# Designing a minibinder against a fungal cytochrome b5 domain

The chemical problem at this site was to cover aromatic and aliphatic side chains while also accommodating the lysines, serines and glutamines among them. Burying a ring is usually favorable, but burying a charge or hydroxyl without a partner is costly. The target was a cytochrome b5 heme-binding domain-containing protein from Basidiomycota, and the binder was a 74-residue miniprotein. All structures and outcomes here came from a prediction model, not from measurement.

Target sequence: MNAVPPEPIAPPKDDPYTLERLKDFNGADPTKPVYVSIKGTVFDVSAKRDTYGPGGSYALLAGKDASVALGKSSLKLEDAIADYSQLGPSEMQTLDQWHGFFTKKYSIVGRVVDMPESVRSN

Starting binder: QLPNGIKIDFSNMTSVEGAIEIEKYSDDDKLALFYQYLEGLKDKLSEDKAMVLRFAIEEAEGDFDFLAKYLKTQ

The two are predicted to dock like this:
Amino acid sequence: MNAVPPEPIAPPKDDPYTLERLKDFNGADPTKPVYVSIKGTVFDVSAKRDTYGPGGSYALLAGKDASVALGKSSLKLEDAIADYSQLGPSEMQTLDQWHGFFTKKYSIVGRVVDMPESVRSN
Amino acid sequence: QLPNGIKIDFSNMTSVEGAIEIEKYSDDDKLALFYQYLEGLKDKLSEDKAMVLRFAIEEAEGDFDFLAKYLKTQ
Repeated sequence: MNAVPPEPIAPPKDDPYTLERLKDFNGADPTKPVYVSIKGTVFDVSAKRDTYGPGGSYALLAGKDASVALGKSSLKLEDAIADYSQLGPSEMQTLDQWHGFFTKKYSIVGRVVDMPESVRSN
Repeated sequence: QLPNGIKIDFSNMTSVEGAIEIEKYSDDDKLALFYQYLEGLKDKLSEDKAMVLRFAIEEAEGDFDFLAKYLKTQ
């Protein structure tokens, strides 16, 4: 019942995650949190386990970087990938809108340290 | 079919025009209007894009400023 009480988002953490380690947080283990990475920022989406966990409409994103999928407005599994360097300007704007929205709604628990080189050079 | 009786034909609007039109209404009406937008465009959107728009409406949980900005980039 967390949708009603005005609880502050936990302060962001900067724990390191690899893309491979993120897979452990895809919701399959009900004793672990559910994480989604966007632009390498790792969000705790456990409050929406019905959405992101197994059988949820957006389970393909859980335990992965969702940058390309969200930027392209795509639910194809091949678009649940981290290398967003080829997104066009409008798709990047969409991705940045999602990143900002998740930052307001969900706790940040860490960052992906092995993002593709093409998106790490800034 | 909408509870508040407001009906807008979004089928000939761009996403920017649709978002601007919805922004004219009170927050009490906006959720229904975003669903009306989705329904008015279901035959023009790919199945994947329609599902992502529904996801955005559900995930926003009444953050209509986010939804309007999102729609304007679609």

The starting design met the target mainly through its third and fourth helices and the loop between them. In each trial, a script changed the best design so far, called the parent.

## Trial 1: D63W

The predicted outcome for D63W, relative to the parent, was a large loss. The binder's loop residue Asp63 had rested on target Phe101 and formed a salt bridge with target Lys104. With tryptophan, no reliable pose emerged. Losing the charge pair, or forcing a bulky ring into the loop, may have been responsible.

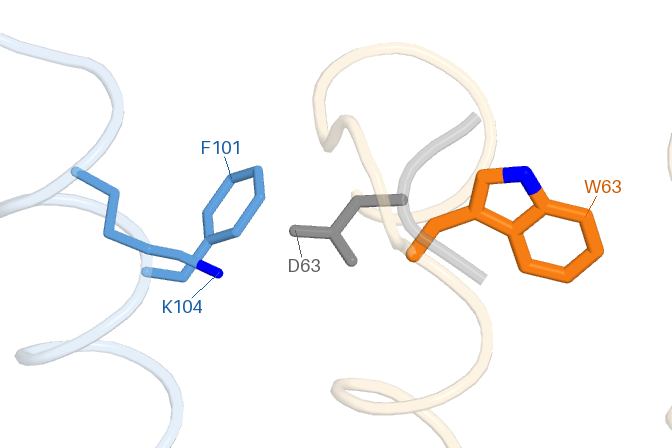
D63W overlaid on the parent's pose near target Phe101 and Lys104, with the old side chain gray, the new one orange and target residues blue. These views use one predicted model apiece and draw its polar contacts as dashes; a bond that most other predictions lack is treated as absent in the text.

## Trial 2: F66I and Y70F

Against the parent, the F66I/Y70F variant lost heavily on predicted affinity. In the binder's fourth helix, Phe66 had lain against target Gln97, Trp98 and Phe101, while Tyr70 had touched target Thr94 and Trp98 and hydrogen-bonded to target Ser73. The variant could not be placed with confidence. Removing a ring from this aromatic patch was a plausible cause, but the changes were not separated.

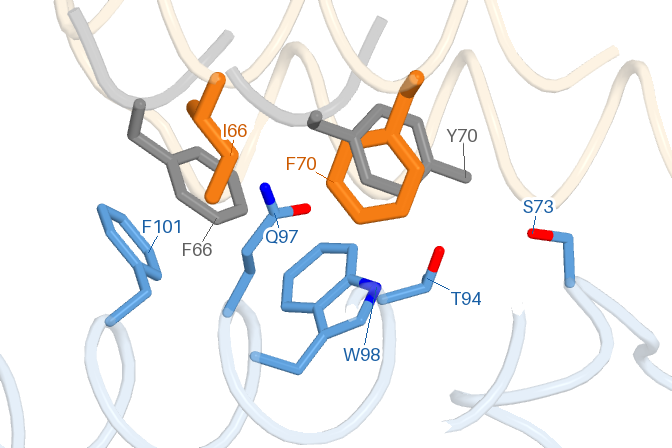
F66I and Y70F near target Ser73, Thr94, Gln97, Trp98 and Phe101.

## Trial 3: Y70W

One would expect the Y70W variant to bind more tightly than the parent. The binder's Trp70 gave up the tyrosine's contacts with target Ser73 and Thr94 but stayed against target Trp98, suggesting that a broad ring mattered more here than the hydroxyl. Elsewhere, binder Asp48 gained a salt bridge with target Lys76, and binder Phe55 shifted its packing from target Tyr52 to Leu70. Y70W was carried forward.

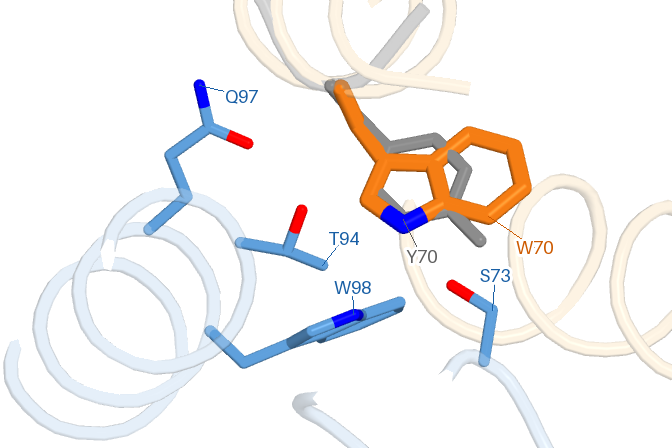
Y70W near target Ser73, Thr94, Gln97 and Trp98.

## Trial 4: V52I and T73V

With V52I and T73V on the binder, predicted binding rose above the parent's. In the third helix, Ile52 still packed against target Ser73 and Leu75, though no longer Ser74. In the fourth, Val73 gave up the threonine's hydrogen bond to target Thr94 and lay against target Ser90 and Gln93. Slightly more nonpolar surface may have helped, though neither change could be credited alone. Both were kept.

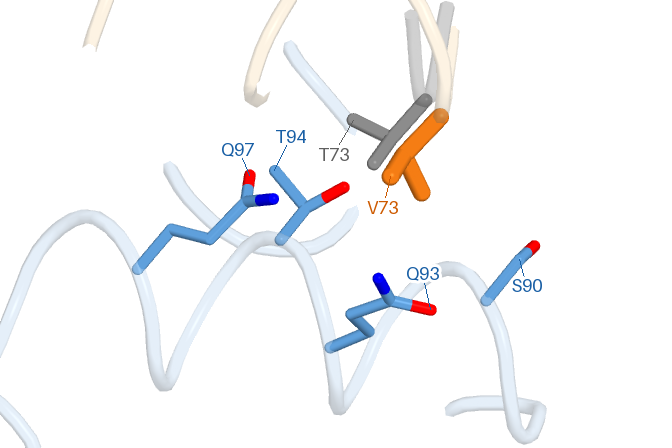
T73V near target Ser90, Gln93, Thr94 and Gln97.

## Trial 5: L2Y

With L2Y, the modelled binder held the target about as firmly as the parent did. Neither leucine nor tyrosine at this position in the binder's N-terminal loop made a lasting target contact, consistent with the tie. The parent stayed.

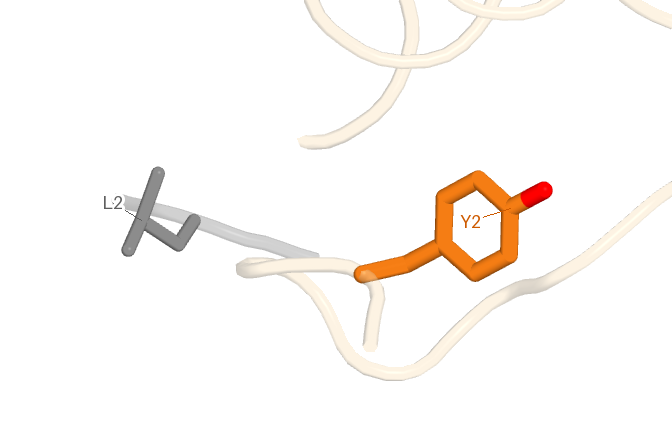
L2Y, with the old binder overlaid on the new pose and no target residue close enough to draw.

## Trial 6: P3Y, F55L and A68S

In silico, the P3Y/F55L/A68S variant's affinity was on par with the parent's. Binder positions 3 and 68 stayed clear of the target. In the third helix, Leu55 kept the phenylalanine's contacts with target Tyr58 and Trp98 but lost target Tyr52 and Leu70. Binder Met51 gained contacts with target Ser57 and Tyr58, perhaps compensating. Nothing was carried forward.

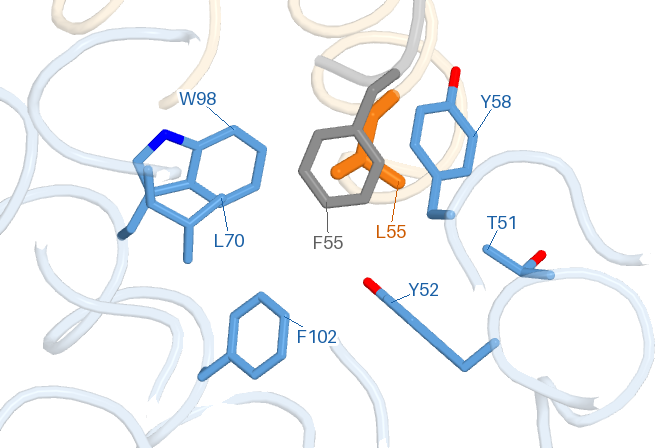
F55L near target Tyr52, Tyr58, Leu70 and Trp98.

## Trial 7: F55M and V73S

The computed outcome for F55M with V73S was a large loss against the parent. The binder's Met55 kept the phenylalanine's partners and also reached target Leu61. Binder Ser73 traded packing on target Ser90 and Gln93 for a hydrogen bond to target Thr94, while binder Gln74 lost its own bond to that threonine. Methionine's flexibility or serine's smaller surface could have been the cost.

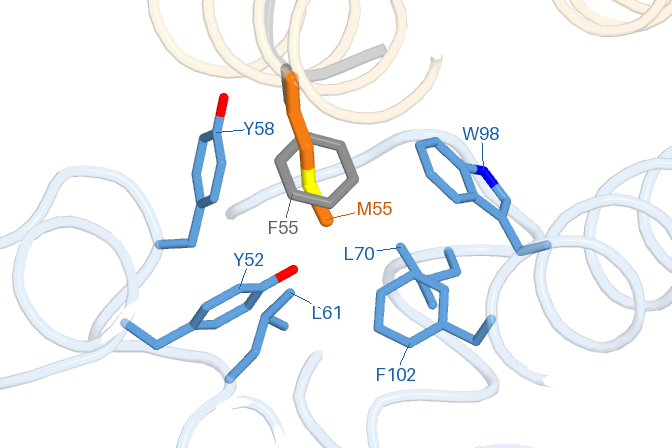
F55M near target Tyr52, Tyr58, Leu61, Leu70 and Trp98.

## Trial 8: F55W and V73L

Against the parent, the F55W/V73L variant lost on predicted affinity. The binder's Trp55 hydrogen-bonded to target Tyr52 and reached target Phe102, while binder Leu73 kept target Gln93 but lost Ser90. Hydrogen bonds from binder Glu58 to target Tyr58 and from the binder's Lys69 backbone to target Gln97 disappeared. Either larger side chain may have unsettled the fit.

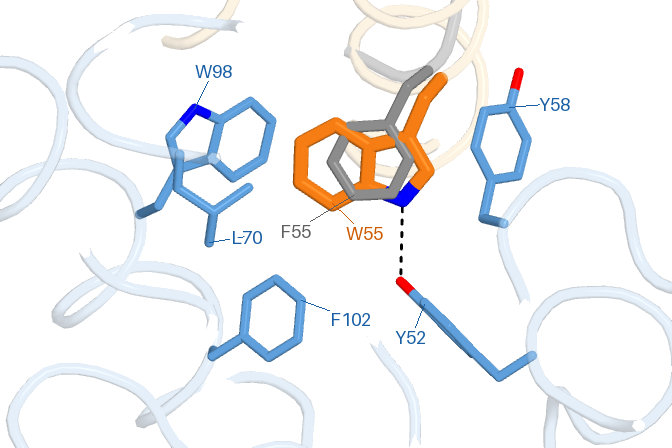
F55W near target Tyr52, Tyr58, Leu70, Trp98 and Phe102.

## Trial 9: G5D and F55L

One would expect the G5D/F55L variant to bind about as tightly as the parent. The binder's loop position 5 stayed off the target. Binder Leu55 again kept target Tyr58 and Trp98, and binder Met51 again gained contact with that tyrosine. This second tie suggested that position 55 did not need a ring. The parent was retained.

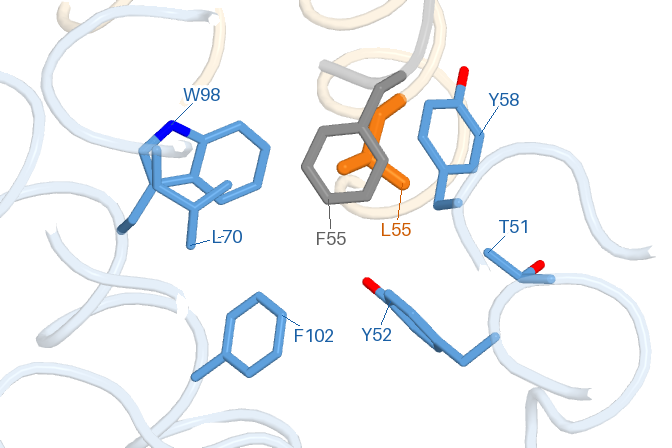
F55L near target Tyr52, Tyr58, Leu70 and Trp98.

## Trial 10: F66Y

With F66Y on the binder, predicted binding fell far below the parent's. The binder's Tyr66 kept target Phe101 but lost Gln97 and Trp98, touching target Lys104 instead. The added hydroxyl probably could not be accommodated where the phenylalanine had sat, and so displaced the ring.

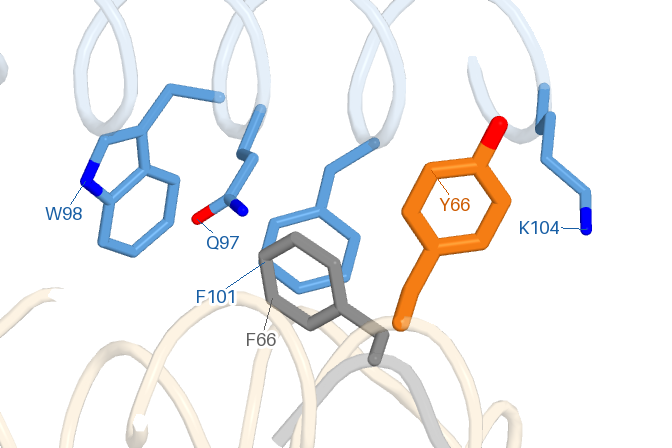
F66Y near target Gln97, Trp98, Phe101 and Lys104.

## Trial 11: D48A, K49N and E61Y

With D48A, K49N and E61Y, the modelled binder held the target far less firmly than the parent did. At binder position 48, alanine stayed near target Leu75 and Lys76 but lost the hydrogen bond to target Ser74. Binder Asn49 no longer bonded to the backbone of target Lys72 and Ser73. Binder Tyr61 left the interface, giving up salt bridges with target Lys48 and Lys105. Any of these polar losses could have contributed.

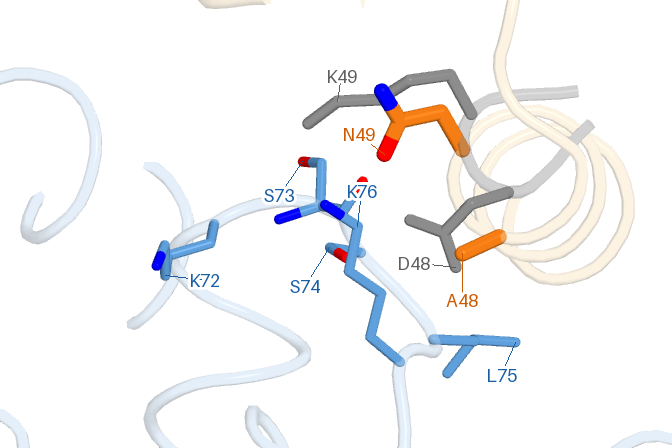
D48A and K49N near the target stretch from Lys72 to Lys76.

## Trial 12: D48T and I52F

In silico, the D48T/I52F variant's affinity matched the parent's. The binder's Thr48 lost the aspartate's hydrogen bonds and merely rested on target Lys76. Binder Phe52 kept target Ser73 and Leu75 and added target Leu70, Ser74 and Trp98. The extra packing may have offset the lost bonds, or both changes may have been neutral. Neither was kept.

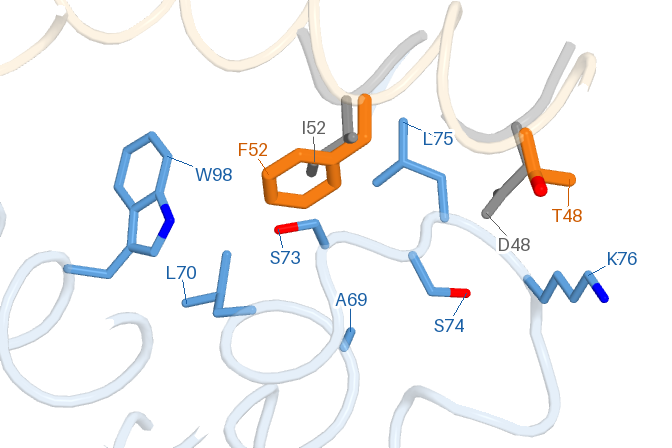
D48T and I52F near target Leu70, Ser73, Ser74, Leu75, Lys76 and Trp98.

## Trial 13: R54A

The predicted outcome for R54A was a large loss against the parent. In the binder's third helix, Arg54 had only grazed target Tyr58, and Ala54 made a backbone hydrogen bond to it. The contacts did not explain the drop; the arginine may have supported the binder's own fold.

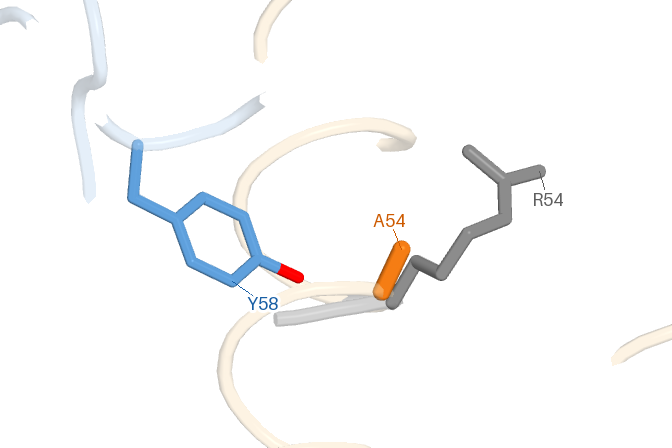
R54A near target Tyr58.

## Trial 14: E59D and W70L

Against the parent, the E59D/W70L variant lost badly on computed affinity. In the binder's third helix, Glu59 had hydrogen-bonded to target Tyr52 and Tyr106, paired with target Lys105 and packed among target Trp98, Phe101 and Phe102. Aspartate, one carbon shorter, kept only a backbone bond to that lysine. Binder Leu70 still touched target Trp98. Lost reach looked the likelier cause, though the smaller leucine may have shared the blame.

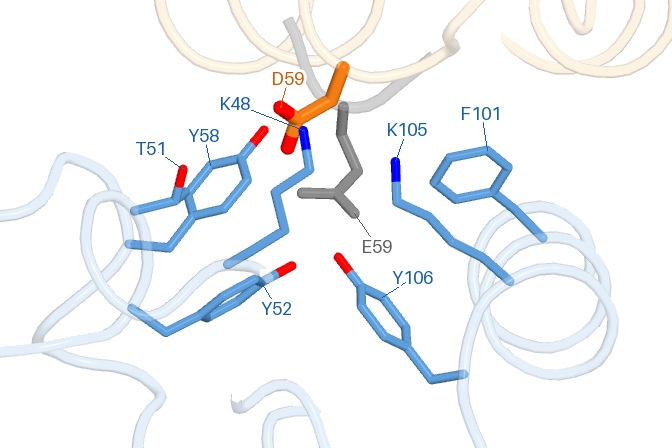
E59D near target Tyr52, Phe101, Lys105 and Tyr106.

## Trial 15: I20K, L41R and F55L

One would expect the I20K/L41R/F55L variant to bind more tightly than the parent. Lys20 and Arg41, in the binder's first and second helices, made no persistent target contact. Binder Leu55 kept target Tyr58 and Trp98 as before, binder Met51 gained target Ser57 and Tyr58, and binder Asp48 regained its salt bridge with target Lys76. These contacts had also appeared in trial 6, a tie, so they did not explain the gain. The new charges may have acted indirectly. All three changes were carried forward.

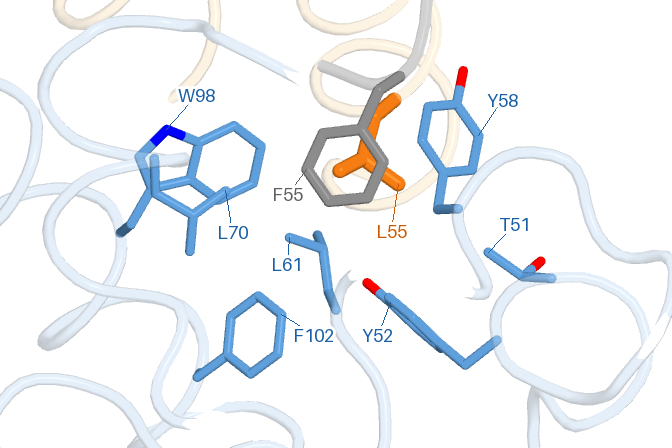
F55L near target Tyr52, Tyr58, Leu61, Leu70 and Trp98.

## Trial 16: A56S, E61P and Q74I

With A56S, E61P and Q74I on the binder, predicted binding dropped far below the parent's, and no dependable pose remained. Binder Ala56 had sat against target Trp98, binder Glu61 had paired with target Lys48 and Lys105, and binder Gln74 had bonded to target Ser73 and Thr94. A hydroxyl against the ring, a stiffened loop and lost polar partners were all possible causes.

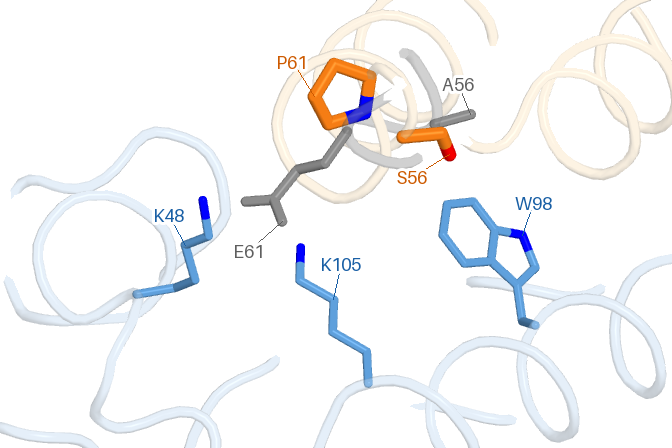
A56S and E61P overlaid on the parent's pose near target Lys48, Trp98 and Lys105.

## Trial 17: D48L and D63Y

With D48L and D63Y, the binder was predicted to hold the target much less firmly than the parent did, and its placement became uncertain. Binder Asp48 and Asp63 had formed salt bridges with target Lys76 and Lys104, respectively, which neither replacement could make. As in trial 1, an aromatic at binder position 63 accompanied the loss, although D48L may have contributed.

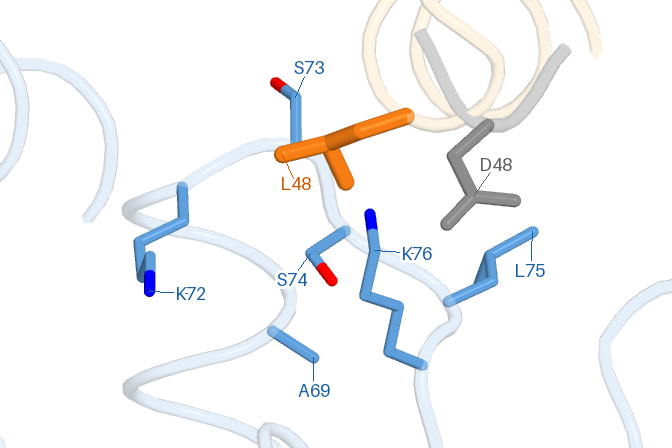
D48L overlaid on the parent's pose near target Ser74, Leu75 and Lys76.

## Trial 18: K49R and E59D

In silico, the K49R/E59D variant's affinity declined steeply relative to the parent's. The binder's Arg49 only brushed target Lys72 and Ser73, losing the lysine's hydrogen bond to the target backbone. Binder Asp59 kept its links to target Lys105 and Tyr106 but lost the bond to target Tyr52 and all its aromatic packing. Both changes preserved charge, so side-chain length and shape probably mattered.

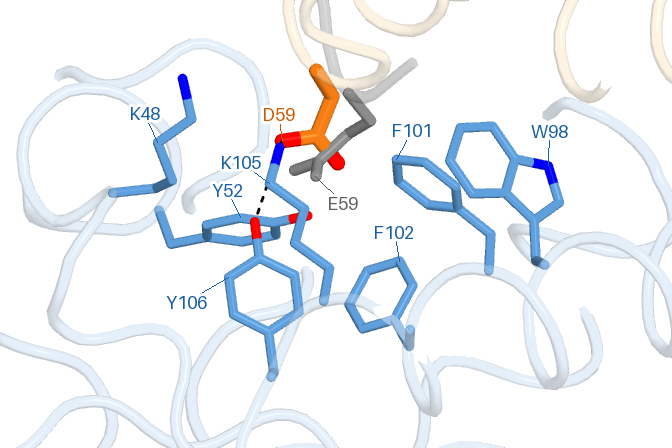
E59D near target Tyr52, Trp98, Phe101, Phe102, Lys105 and Tyr106.

## Trial 19: L55M, E61K and Q74A

The computed outcome for L55M, E61K and Q74A together was a large loss against the parent. The binder's Met55 added contacts with target Tyr52, Leu61 and Leu70, but binder Lys61 and Ala74 both lost touch with the target. Reversing the charge beside target Lys48 and Lys105 was a likely penalty, though it was not isolated from the methionine or the glutamine's lost hydrogen bonds.

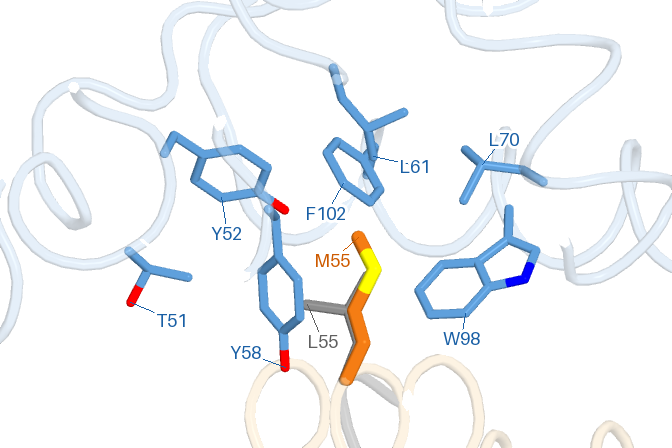
L55M near target Tyr52, Tyr58, Leu61, Leu70 and Trp98.

## The resulting design and what the target favored

The best design was the trial 15 variant, carrying I20K, L41R, V52I, F55L, Y70W and T73V. It had a confidently modelled interface and was predicted to bind far better than the starting design.

Final binder: QLPNGIKIDFSNMTSVEGAKEIEKYSDDDKLALFYQYLEGRKDKLSEDKAMILRLAIEEAEGDFDFLAKWLKVQ

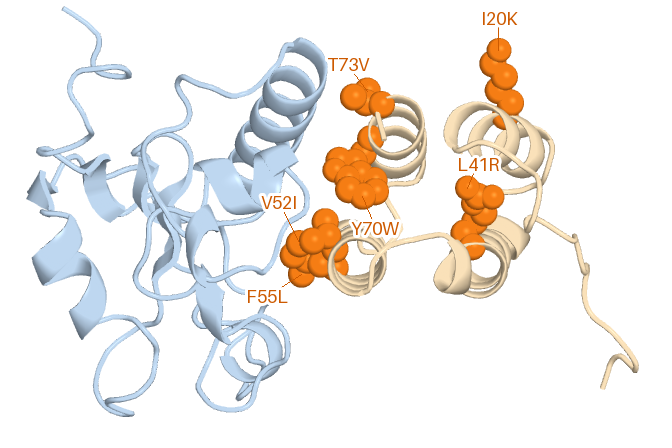
The final complex, with the target pale blue, the binder pale orange and side chains that differ from the start as orange spheres.

The predictions favored nonpolar cover for the aromatic patch around target Trp98, supplied by the binder's Ala56, Phe66 and Trp70. Leucine or phenylalanine suited binder position 55, whereas variants with methionine or tryptophan there fared worse despite reaching more of the target. Binder position 52 accepted isoleucine or phenylalanine beside target Leu75, and valine at position 73 was part of a gain.

Around that patch, the predictions favored acidic side chains facing the target's lysines: binder Glu59, long enough to reach target Tyr52 as well as Lys105 and Tyr106, together with binder Glu61 and Asp63. Binder Asp48 was replaceable by threonine, at least alongside I52F. The binder's Lys49 and Gln74 supplied hydrogen bonds at the edges and were changed only in losing combinations.

The clearest changes to avoid, each a large predicted loss on its own, were D63W, F66Y and R54A. Shortening binder Glu59 or replacing binder Glu61 also fared badly every time, though always alongside other changes.